User: The target is a JAB domain-containing protein from a Saprospiraceae bacterium.

Its sequence is: MNDYKKNVLPEITLKYKSGEFQKISIKDSSEAADLFRKFYDADLIEYREEFLLLLLNRANKTLGYVKVSTGGITGTVADPRIMLTTALISGACSIMISHNHPSGSLYPSNQDIELTKRIAAGAALIDIKLMDHIIITPDSYYSFADHGQL

The starting minibinder is: MSRSPLRLRERPDGTVELIRGDRVIPVPPGSREALAEILEAAADYLPEEARRHFRDIAARLRRAAARARS

Where is the site?

Expert: It centres on helical target residues, including L84, T85, L88, L125 and I126, bordered by the charged R58, D79, R81 and D127. The binder meets it with its first helix, two strands and nearby loops. All structures and binding effects here are computed rather than measured, and may be mistaken.

User: The first trial changes the binder's L to G at position 35 and I to Y at position 38. True or false: binding changes very little.

Expert: False; predicted binding deteriorates. In the binder's first helix, L35 grazes target L125 and I126, while I38 rests against target L84. The variant cannot be placed reliably, and neither replacement can be blamed alone. The starting design remains the current lead.

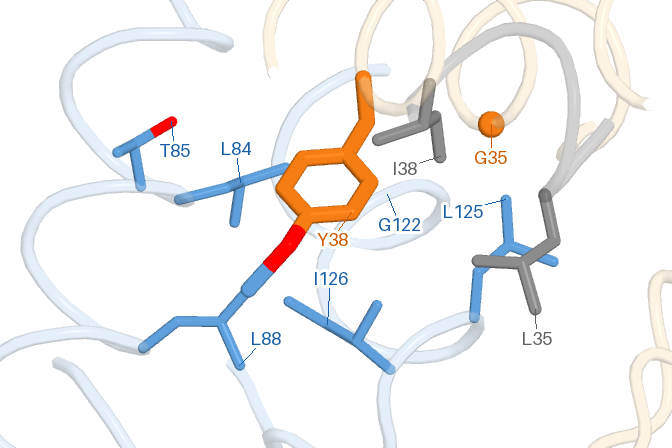
L to G at position 35 and I to Y at position 38 near target L84, L125 and I126, with old side chains gray, new ones orange and target residues blue. The close-ups each come from a single predicted structure, whose polar contacts are dashed; the text follows the consensus of the predictions, so the two can differ.

User: Could I to S at position 38 boost affinity?

Expert: No, it is predicted to reduce binding. Isoleucine contacts target L84, whereas the serine variant has no dependable pose. A small polar group probably covers this greasy patch poorly.

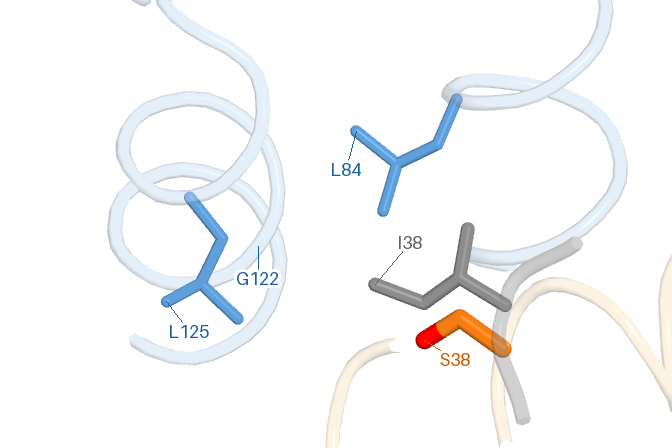
I to S at position 38, beside target L84, G122 and L125.

User: Tag L to H at position 6 plus Y to F at position 45: better, worse or tie?

Expert: A predicted tie, so neither is kept. Histidine preserves the binder loop's contact with target L88. In the first helix, phenylalanine gives up tyrosine's hydrogen bond to target D79 and contact with I82, meeting target V8, L9 and I89 instead, which may compensate.

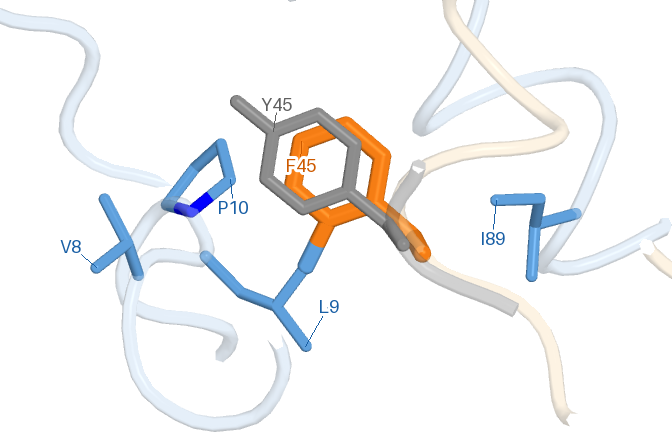
Y to F at position 45 near target V8, L9 and I89, with the old binder overlaid on the new pose.

User: True or false: P to L at position 5 with S to D at position 31 makes little difference.

Expert: False; predicted binding improves, and this becomes the current lead. Loop position 5 has no steady target contact either way. In the first helix, D31 sits against target L125, which serine only brushes. That closer fit may help, though the replacements are not tested separately.

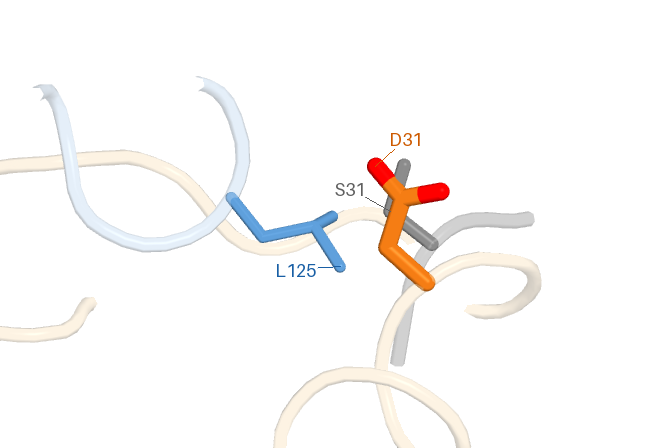
S to D at position 31, beside target L125.

User: Could A to M at position 34 strengthen binding?

Expert: No, it is expected to weaken binding. This first-helix position goes from skimming target L125 to lying against it, and binder Y45 gains target L9, but binder R20 loses its packing against target L88. The added bulk may shift the binder at a cost elsewhere.

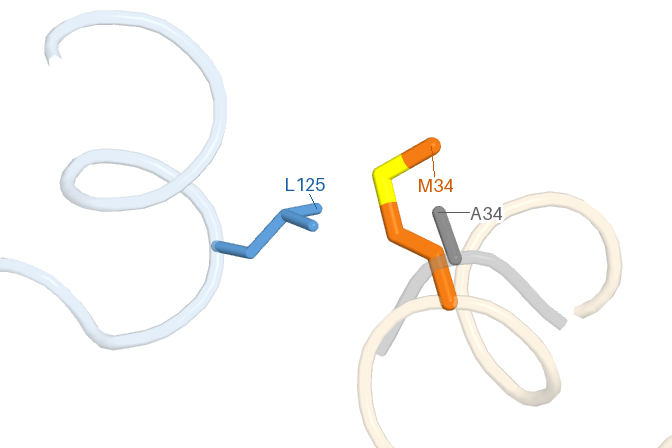
A to M at position 34, beside target L125.

User: Better, worse or tie for D to W at position 31?

Expert: Far worse, by prediction. Aspartate contacts target L125, but with tryptophan no convincing complex emerges. The large ring may not fit, or the helix may miss a negative charge, often stabilizing near a helix's start.

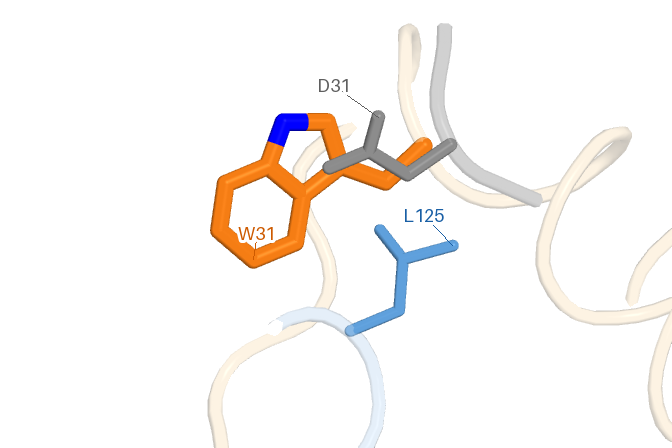
D to W at position 31, beside target L125.

User: True or false: L to W at position 39 with A to Q at position 41 leaves binding much the same.

Expert: False; modelled binding deteriorates sharply. On the first helix, L39 lightly touches target L88 and A41 nestles against target R81. The variant's placement is uncertain. Both replacements add bulk, so either could cause crowding.

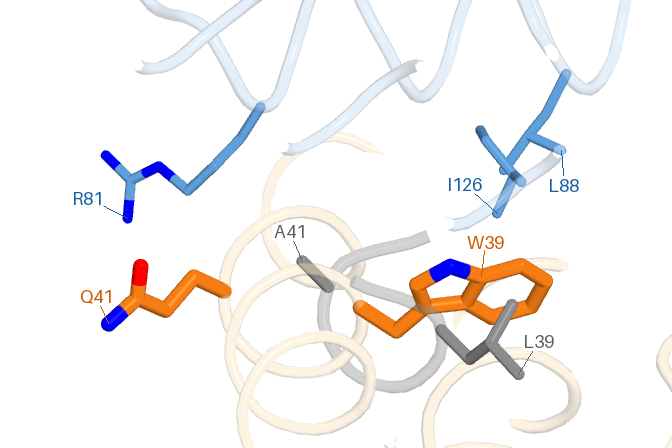
L to W at position 39 and A to Q at position 41, near target R81, L88 and I126.

User: Could Y to F at position 45, alone this time, raise affinity?

Expert: No, predicted binding is about level, and tyrosine stays. In the current lead it contacts target V8, I82 and T85; phenylalanine retains I82 and T85. The ring seems to matter more than its hydroxyl.

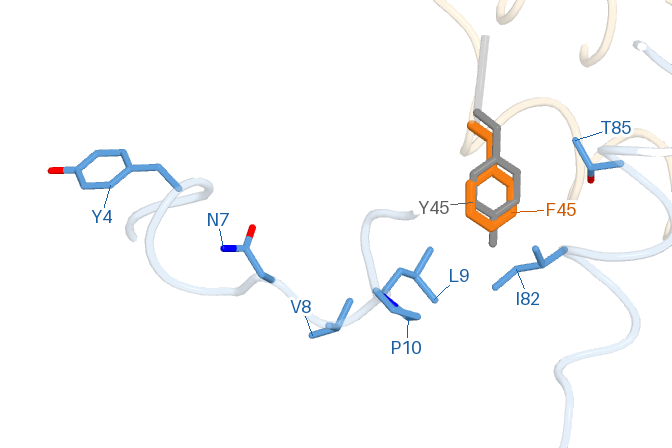
Y to F at position 45, near target V8, I82 and T85.

User: How would you tag I to V at position 25 with F to Y at position 54: better, worse or tie?

Expert: Worse, according to the prediction. On the third strand, valine keeps isoleucine's contact with target D127. On the second helix, tyrosine only grazes target L88, where phenylalanine fits closely, although binder L46 gains target I89. Looser cover of L88 may be the cost, but the shorter valine could contribute.

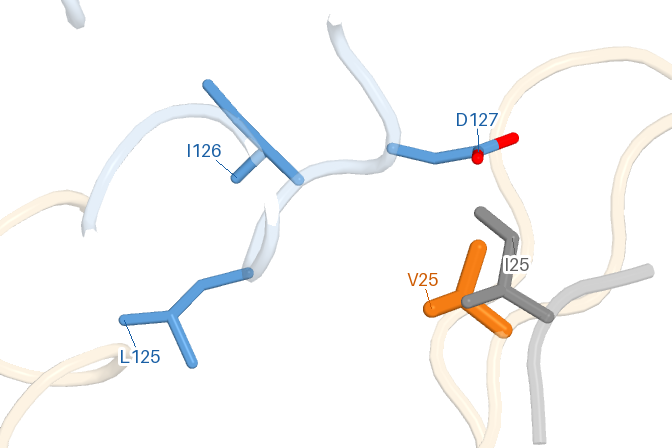
I to V at position 25, near target L125, I126 and D127.

User: True or false: R to Q at position 20 with L to K at position 35 hardly affects binding.

Expert: False; predicted binding falls steeply, leaving no trustworthy pose. In the current lead, second-strand R20 lies against target L88 and I128 and hydrogen-bonds to the backbone of A92, while binder L35 meets target L125. Glutamine shortens the reach and lysine brings charge to a hydrophobic patch; either could hurt.

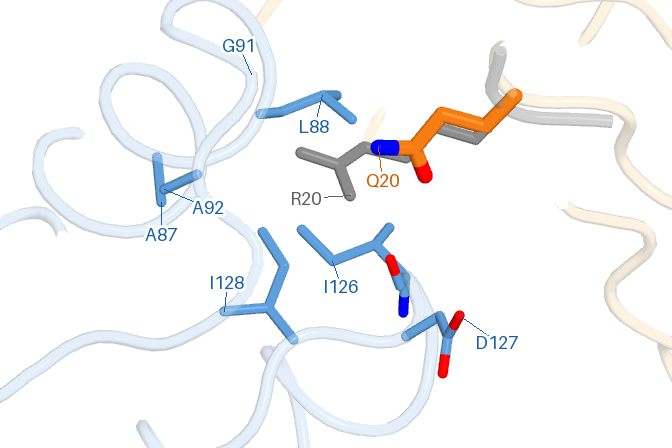
R to Q at position 20 near target L88, A92 and I128, with the variant overlaid on the earlier design's pose.

User: Could R to Y at position 23 tighten binding?

Expert: No, it is predicted to weaken binding greatly. Third-strand R23 forms a salt bridge with target D127 and lies against target R58 despite their like charges. Neutral tyrosine cannot make that bridge, which may be why the variant has no reliable placement.

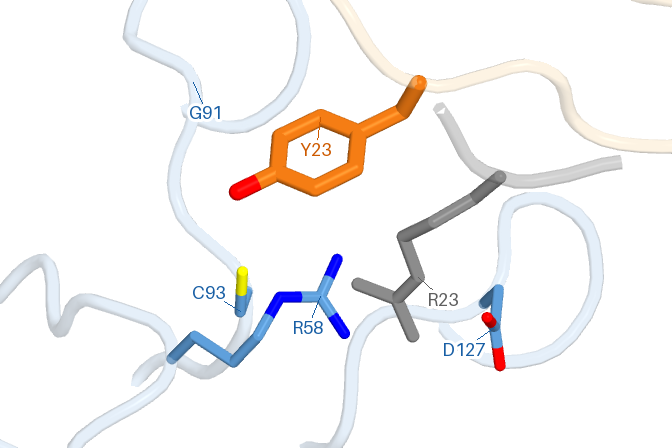
R to Y at position 23, near target R58 and D127.

User: Is L to D at position 46 better, worse or a tie?

Expert: Far worse in the prediction, with no settled pose. The binder's loop residue L46 only brushes target I89, too little to explain the drop. A charge here might disturb the binder's own hydrophobic packing.

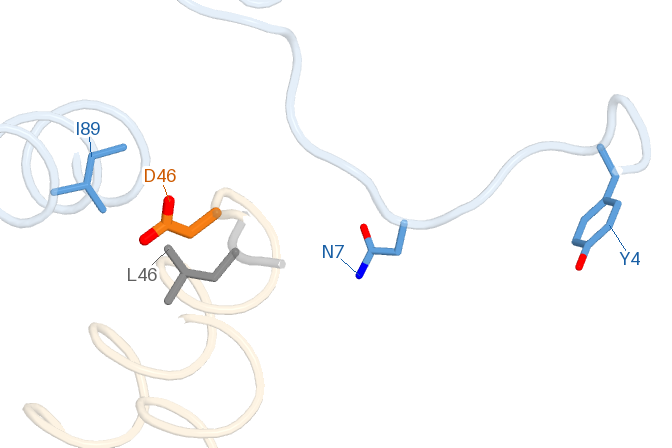
L to D at position 46, near target Y4, N7 and I89.

User: True or false: I to L at position 38 changes binding very little.

Expert: False; computed binding improves greatly, making this the current lead. Isoleucine sits against target G122 and L125 in the preceding lead; leucine lightly touches target L84, G122 and I126, and binder Y45 gains target L9. These contacts do not explain so large a gain. Leucine branches farther from the backbone and may suit the helix better.

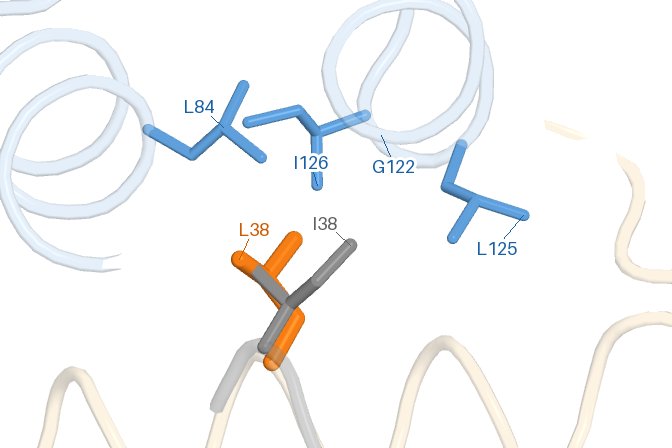
I to L at position 38, near target L84, G122, L125 and I126.

User: Could L to W at position 35 with A to S at position 42 boost affinity?

Expert: No, the pair is expected to reduce binding severely. Binder L35 skims target L125 and I126, and A42, also in the first helix, meets target T85. The variant cannot be positioned with confidence. Bulk at 35 or polarity at 42 could be responsible.

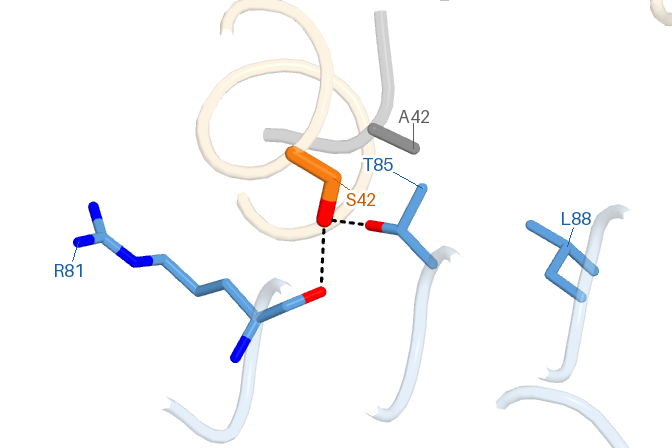
A to S at position 42, near target R81, T85 and L88.

User: Tag A to I at position 42: better, worse or tie?

Expert: Better, by prediction, and it joins the current lead. Isoleucine keeps target T85 and also reaches L88, plausibly filling space that alanine leaves empty. Binder L18 gains target I126 as binder I25 loses it, and binder L35 gains target L125. Binder R20 trades a backbone hydrogen bond with target A87 for one with D127, while binder R23 loses its bond to that backbone.

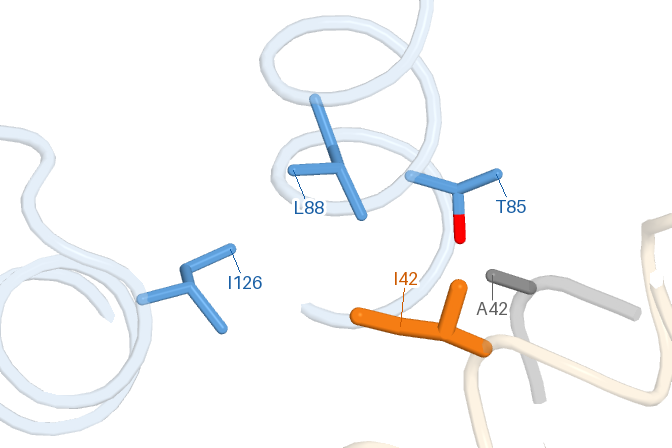
A to I at position 42, near target T85, L88 and I126.

User: True or false: D to S at position 44 makes little difference.

Expert: True; expected binding is about level, and the current lead stands. First-helix D44 only grazes target K5 and serine makes no lasting contact, so there seems little to lose.

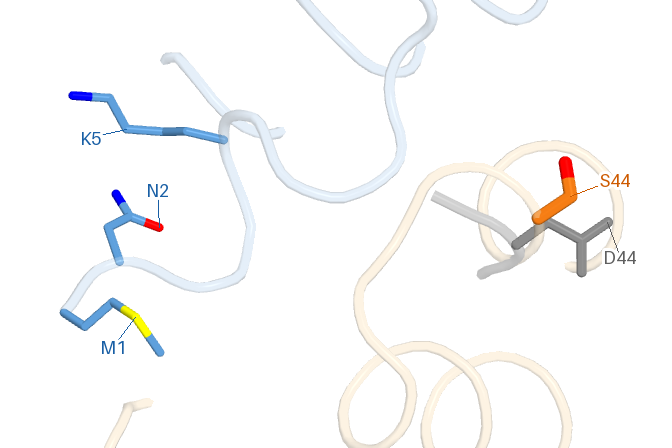
D to S at position 44, near target M1, N2 and K5.

User: Could D to V at position 22 improve binding?

Expert: No, modelled binding stays roughly level, so aspartate remains. The binder loop loses its salt bridge with target R58, valine finds no steady partner, and binder L38 loses target L84. The bridge appears dispensable, perhaps because water competes for both charges.

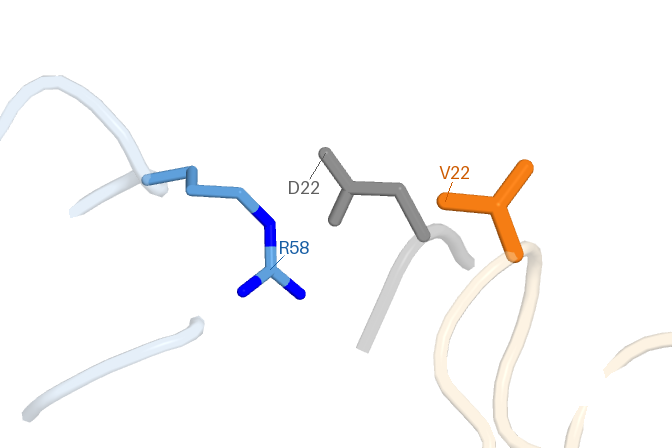
D to V at position 22, beside target R58.

User: Better, worse or tie for D to S at position 31 with H to N at position 53?

Expert: Worse, as modelled. Serine merely brushes target L125, where aspartate sits closely, and second-helix position 53 has no stable target contact either way. Binder R20 also loses its hydrogen bond to target D127's backbone, and binder I42 loses target L88. This fits a useful role for D31 without isolating it.

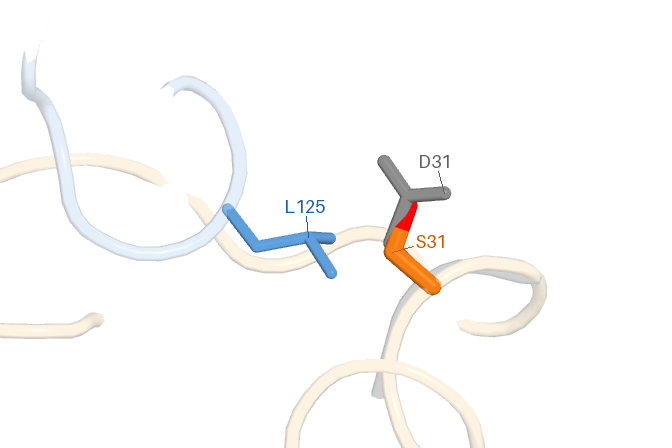
D to S at position 31, beside target L125.

User: Which design is best overall?

Expert: The one carrying P to L at position 5, S to D at position 31, I to L at position 38 and A to I at position 42. It is predicted to bind far better than the start, with a confidently modelled interface.

Its sequence is: MSRSLLRLRERPDGTVELIRGDRVIPVPPGDREALAELLEAIADYLPEEARRHFRDIAARLRRAAARARS

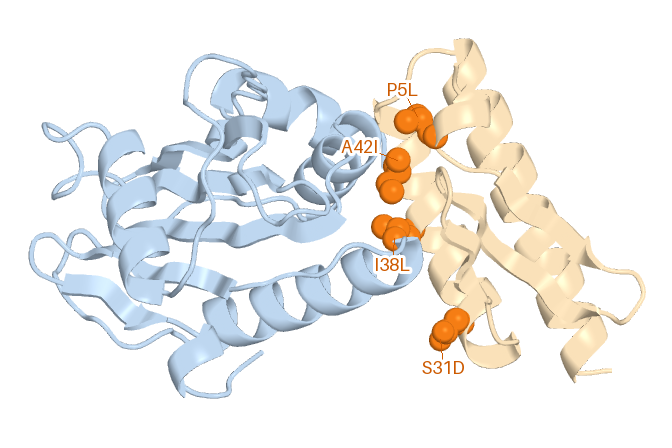
The whole final complex, with the target pale blue, the binder pale orange and side chains that differ from the start as orange spheres.

User: What does this target want from a binder?

Expert: The predictions favor a helix with medium-sized hydrophobic side chains: leucine at 38 against target L84, G122, L125 and I126, and isoleucine at 42 against target T85 and L88. They also favor arginine at 23 pairing with target D127, aspartate at 31 beside target L125, and either tyrosine or phenylalanine at 45 near target I82.

Binder R20, L35, A41 and F54 look worth keeping, though that evidence comes from paired replacements. Binder positions 22 and 44 each tolerate losing their charge. The predictions argue against serine at 38, tyrosine at 23, aspartate at 46 and bulky side chains at 31 or 34, and, less certainly, against added bulk at 35, 39 or 41.